The target is a 2'-5' RNA ligase family protein from Neisseriales.

Target sequence: MSERRLLLIAKPQPEVLSAMVQEVTKHQLHTRLGAALFAPENWHQSLSRPYRYEAGLCERLLLAGSRIAADCCVVTLNRISSQHAAAPGIHWAFRARGQPKGFLALLSAVRSALIAQGVDERQGHSPHVTISYRAPTPLSSRVIAPIDWTIDEIQLVLAGDSEPYRYRTLGRWALTTPRYPYAQLRLL

Starting minibinder sequence: GEFERELYRIVRDRLRELGADVSEKVVEVLFFFAGRGTEGMSEEEKRRKVRRRAAEYAEEFRPRRR

A model of the two together, with the target as the first chain:
């Protein structure tokens, strides 16, 4: 992709990313993908569609990000499978167990903040983290050791701005830790 | 080869030095990425490149705070 794009994402924490790379290695997916393996530093959950870069839009997205009010949520990654069985791009991605209500609430909060800034966000997002956008073959669903990922931060990033390909963080914002009378803080 | 093992050690050691003490399975993948696109470089350039790239990876794999 030669065009710069803006998007809101959640990035796995280092411990989560390490567990994800270990599962990819355990299933030999890195050798099957080779150069098609998306670099692990770029693995992320999209929270918005990608928008073509435009400076005014970037300012509105920064403001939207700063005003998102949502709780931290847990996504449990429990399998890897393909999506899109046909050319030009077979995607392989981690997938989550079920439809986490906290994640759906996060998406709703993100959409509301974008709409408030005049940005039309209609695309649905399932919990998934793409490990290849150009896999050579489909992948039947493969169960992995479950990885609990607490999404506790969102970022606005710029893609397509560098070689080698990397997402550049333009803004980052912590999500709210739910308040409980008891130790649910360790859920985070 | 011996040189490839040296490059692996450079990557592993740099990651540990910067607080990204990850499993050998993770180091294997990061070493693969650190070495991409270096085939035509001299041994000295390869050492420098993989060390720099390992430092970049350390930022992604170092535990947040604590």

Every structure and every effect on binding described here is computed, not measured.

The first candidate makes the replacement E56W in the starting design, which serves as the parent sequence. Predicted binding after E56W is weaker. E56, on the binder's third helix, forms a salt bridge with target R166, while the tryptophan variant cannot be placed reliably on the target. Losing the charge pair or adding a bulky ring could be responsible, and the parent sequence keeps E56.

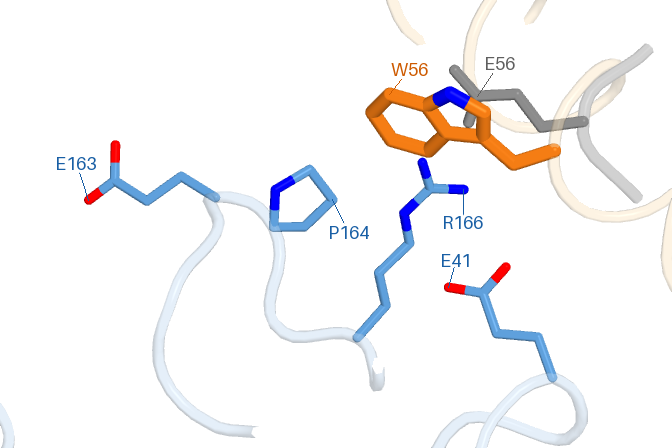
E56W is shown with target E41, E163, P164 and R166, with the old side chain in gray, the new one in orange and target residues in blue. Here and below, any dashes link polar atoms that lie close in one sampled model; the text follows the consensus of the predictions, so the two can differ.

P63H appears detrimental to predicted binding. P63 lies in the loop after the binder's third helix and only grazes target P14 and E15, yet with histidine no clear binding mode emerges. Such light contacts do not explain the loss, though proline may help shape the loop. It stays.

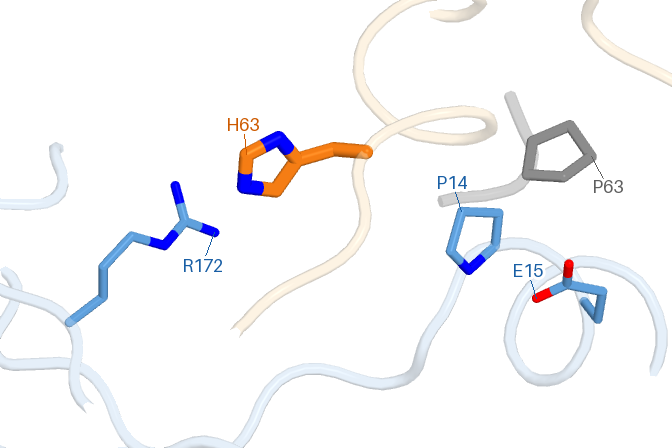
P63H is overlaid on the parent's pose beside target P14, E15 and R172.

With F33W, modelled binding weakens. F33, on the binder's second helix, rests against a nonpolar stretch of target loop at L37, A39 and P40. Tryptophan leaves the binder's placement uncertain, perhaps because the larger ring fits this patch poorly, and is dropped.

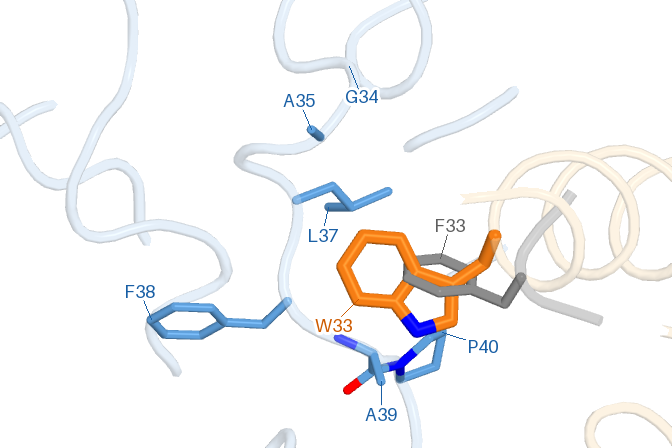
F33W is shown with target G34, A35, L37, F38, A39 and P40.

Binding after E28L is predicted to be weaker. E28, on the binder's second helix, brushes target T25 and H30, and the leucine variant has no well-defined position on the target. These marginal contacts offer no clear cause. The parent sequence is unchanged.

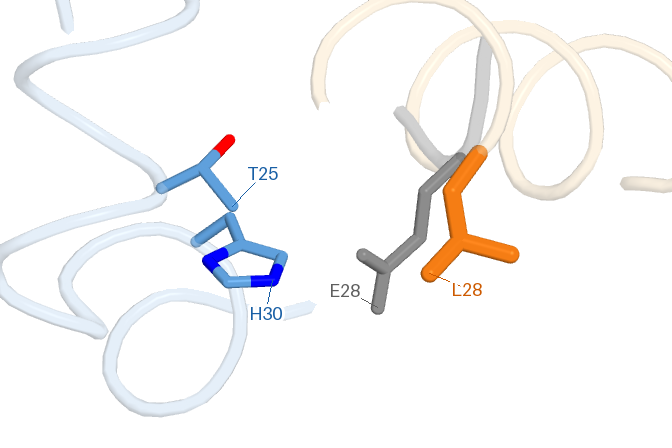
E28L is overlaid on the parent's pose near target T25 and H30.

Together, F33I, R36K and F61M appear detrimental to computed binding. In the parent sequence, F33 covers the target patch around P40, loop residue R36 sits near the like charge of target R134, and F61 on the third helix lies against target L17, S18 and V21. The candidate yields no dependable complex and is set aside. It keeps the positive charge but gives up both aromatic rings, so shape may matter beyond hydrophobicity, although no single replacement can be blamed.

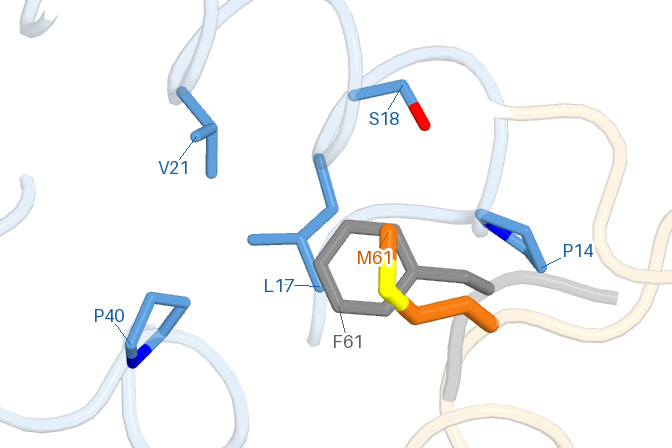
F61M is overlaid on the parent's pose with target P14, L17, S18, V21 and P40.

With S23Q, F61Q and R62I, binding is expected to weaken. The binder's loop residue S23 hydrogen-bonds to target Q22, F61 covers target L17 and V21, and R62 just reaches target P14. How the variant would sit is unresolved. A polar amide at 61 is a poor chemical match for that surface, and a longer side chain at 23 could miss the hydrogen bond, but the effects cannot be separated. None of the replacements is kept.

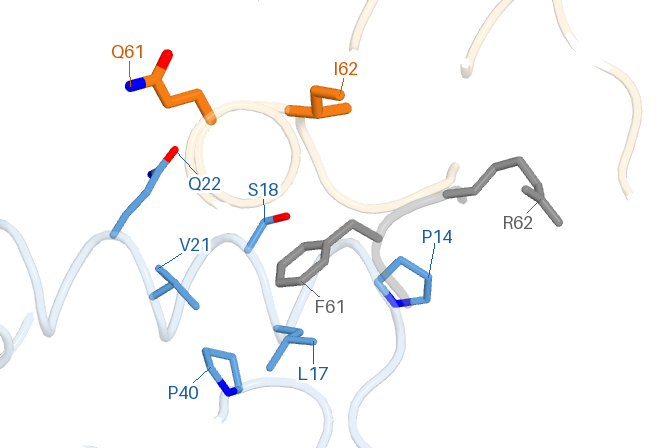
F61Q and R62I are overlaid on the parent's pose with target P14, L17, S18, V21, Q22 and P40.

Predicted binding after K25L is much stronger. K25, early in the binder's second helix, leans on target T25. Leucine nestles against target Q22, T25 and K26, with a backbone hydrogen bond to T25, and binder E28 gains contact with target H30. A branched, uncharged side chain probably fits this helix face more snugly, and it avoids putting a positive charge near target K26. This candidate becomes the parent sequence.

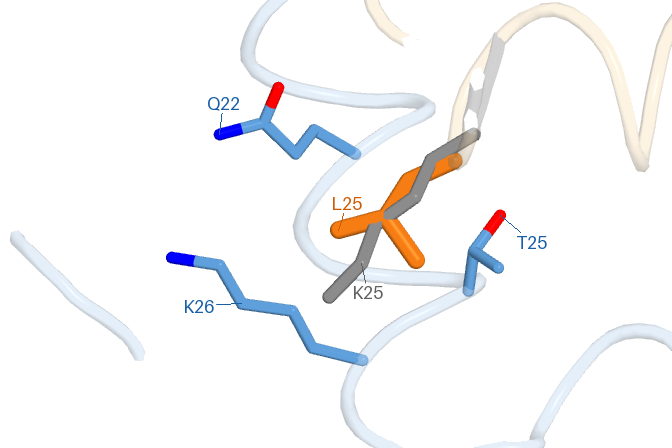
K25L is shown with target Q22, T25 and K26.

F33Y appears highly detrimental to modelled binding. In the parent sequence, F33 lies along target L37, F38, A39 and P40, whereas the tyrosine variant finds no convincing placement. Tyrosine adds only a hydroxyl, so the patch may lack room for it or a partner to hydrogen-bond with it. A close fit would also account for the tryptophan result, and F33 is retained.

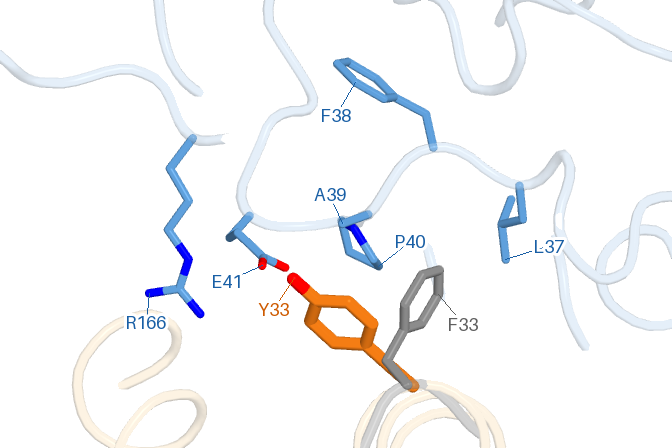
F33Y is overlaid on the parent's pose with target L37, F38, A39, P40, E41 and R166.

With R62P, predicted binding weakens sharply. R62, just past the binder's third helix, has only a glancing contact with target P14, which hardly explains why the proline variant has no settled binding mode. Proline restricts the backbone and lacks an amide hydrogen, so it may distort the end of the helix that carries F61. The parent sequence keeps R62.

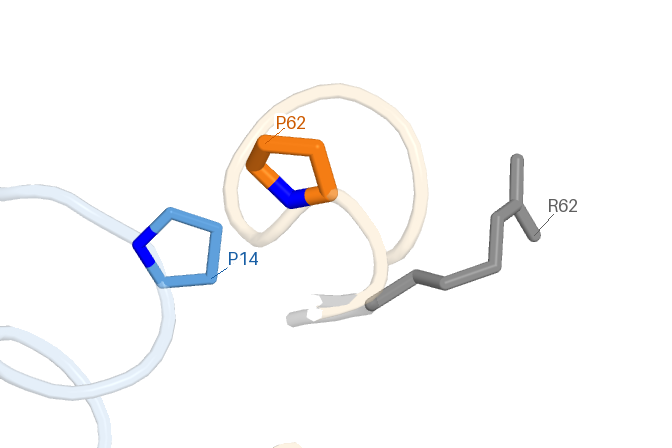
R62P is overlaid on the parent's pose next to target P14.

Computed binding after R64I is weaker. R64, in the binder's C-terminal loop, lies against target Q13 and P14 and forms a salt bridge with target D152. Isoleucine makes no lasting contact with the target. It seems to lack both the reach and the charge that suit this spot, so arginine stays.

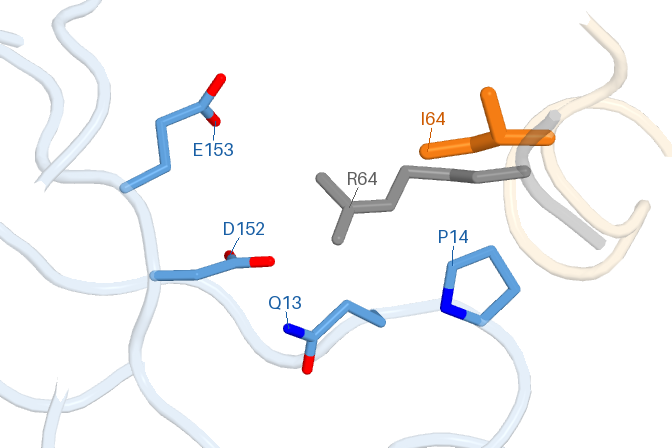
R64I is shown with target Q13, P14, D152 and E153.

E60V appears highly beneficial to predicted binding. E60, on the binder's third helix, forms a salt bridge with target K11 but also presses against target E41, another acid. Valine keeps the E41 contact and gives up the K11 pairing, and the bridge from binder E56 to target R166 is lost as well. A plausible reading is that replacing a negative charge beside E41 with a compact nonpolar group outweighs these losses. V60 joins L25 in the parent sequence.

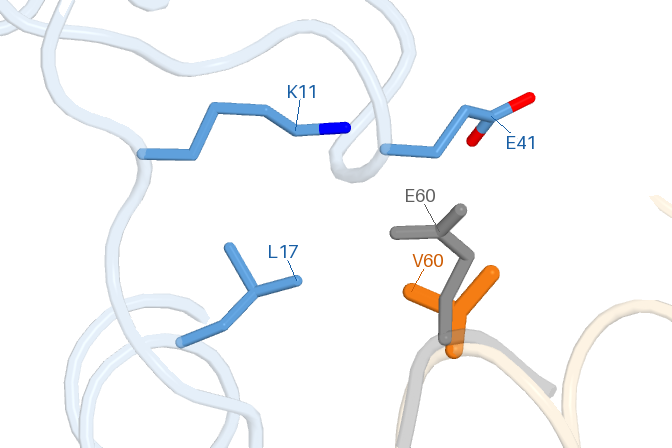
E60V is shown with target K11, L17 and E41.

With Y57F, modelled binding holds about steady. Either ring, on the binder's third helix, only skims target E41, which suggests that the hydroxyl contributes little here. The parent sequence keeps Y57.

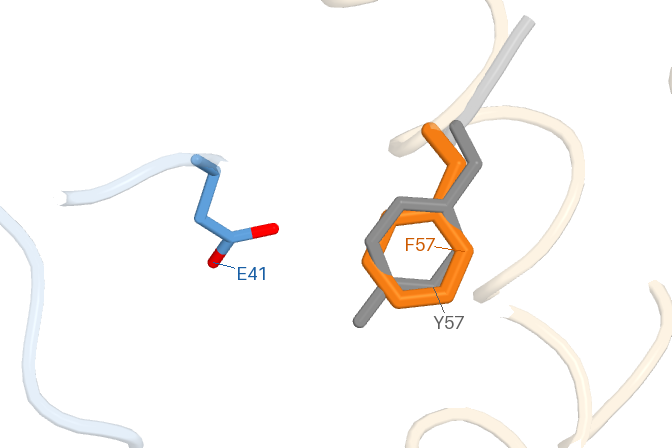
Y57F is shown beside target E41.

Binding after Y8K, G35V and K49H is predicted to be stronger. These positions lie on the binder's first, second and third helices respectively, and none is in sustained contact with the target before or after. The contacts therefore do not explain the gain. An effect on the binder's own fold is possible, but it cannot be assigned to any one replacement. All three enter the parent sequence.

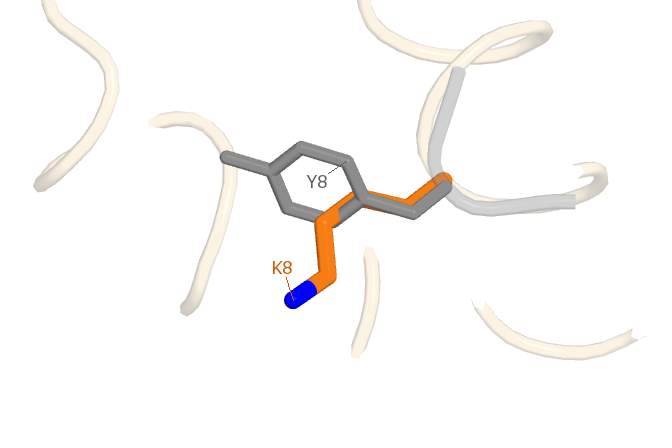
Y8K is shown with no target residue near enough to be drawn.

The combination of E28P, Y57R and F61D appears highly detrimental to computed binding. In the parent sequence, E28 rests on target T25, Y57 lightly meets target E41, and F61 covers target L17, S18 and V21. The candidate cannot be positioned with any certainty and is discarded. Proline could disrupt the second helix, and aspartate would bring a charge to a largely nonpolar surface, though the share of each replacement is unknown.

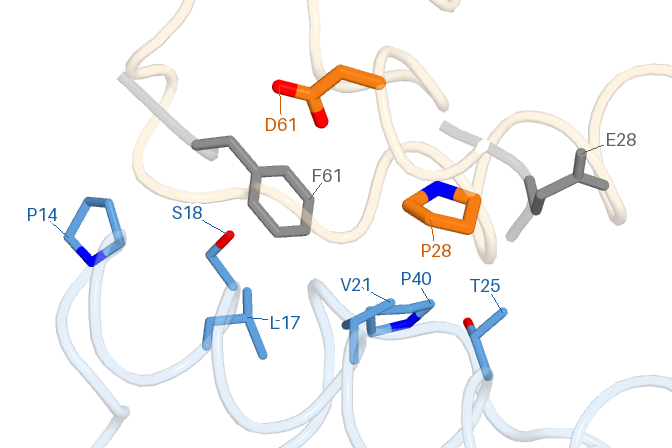
F61D and E28P are overlaid on the parent's pose with target P14, L17, S18, V21, T25 and P40.

With S23H, R36Y and V60D, binding is expected to weaken greatly. Binder S23 touches and hydrogen-bonds to target Q22, R36 now hydrogen-bonds to the backbone of target G34, and V60 sits against target E41. No reliable arrangement emerges for the variant. Aspartate returns an acid to the neighbourhood of E41, which fits the earlier reading of position 60, but the hydrogen bonds are also at risk. The parent sequence stands.

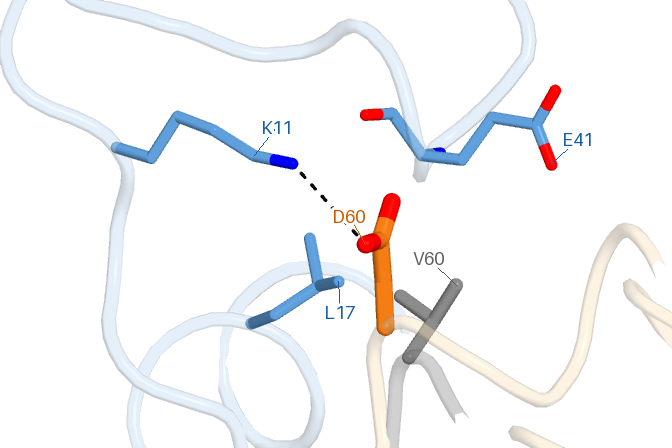
V60D is shown with target K11, L17 and E41.

Predicted binding after F61A is much weaker. The binder's F61 ring spans target L17, S18 and V21, and with only a methyl group in its place the complex is poorly defined. This replacement isolates position 61 and points to the ring as a hydrophobic anchor, consistent with the losses in candidates carrying methionine, glutamine or aspartate there. F61 stays.

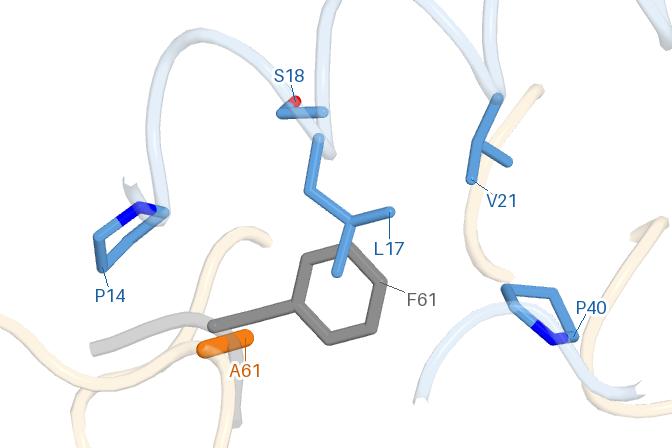
F61A is shown with target P14, L17, S18, V21 and P40.

The best design overall carries Y8K, K25L, G35V, K49H and E60V. It is predicted to bind much more strongly than the starting design, and its interface is modelled with confidence.

Final sequence: GEFERELKRIVRDRLRELGADVSELVVEVLFFFAVRGTEGMSEEEKRRHVRRRAAEYAEVFRPRRR

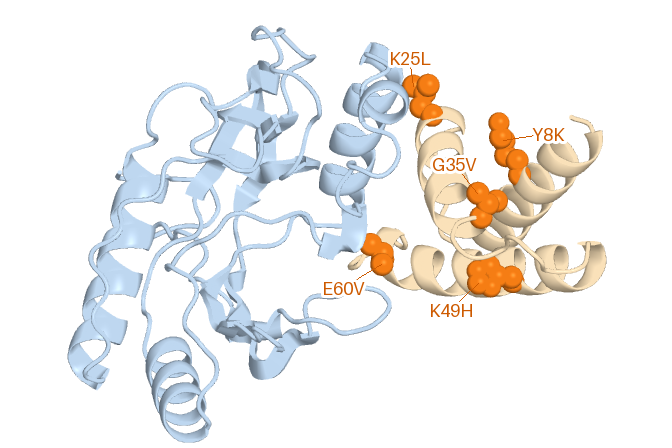
The whole final complex is shown with the target in pale blue, the binder in pale orange and the side chains that differ from the start as orange spheres.

For this target, the predictions favor a largely nonpolar binding face built around two phenylalanines: binder F61 against target L17, S18 and V21, and binder F33 against target L37, A39 and P40. They strongly prefer leucine to lysine at binder position 25, along target Q22, T25 and K26, and valine to glutamate at position 60, beside target E41. Binder V26 and V29 extend the face over target V21, and binder F32 meets target G34, although these positions are untested.

Polar contacts border this face. The predictions favor arginine at binder position 64 for target D152, which also pairs with binder R65 in the final model. They prefer glutamate to tryptophan at 56, whose bridge to target R166 is present again in that model. Binder S23 and R36 supply hydrogen bonds to target Q22 and the G34 backbone respectively, but neither is tested alone. Away from the interface, binder K8, V35 and H49 are favored as a set.

The predictions argue against a larger or hydroxylated ring at binder position 33, a small side chain at 61 and probably a polar one too, and an acid at 60. They also disfavor leucine at 28, adding proline at 62 and exchanging the proline at 63 for histidine, so even binder positions that make little contact with the target need care.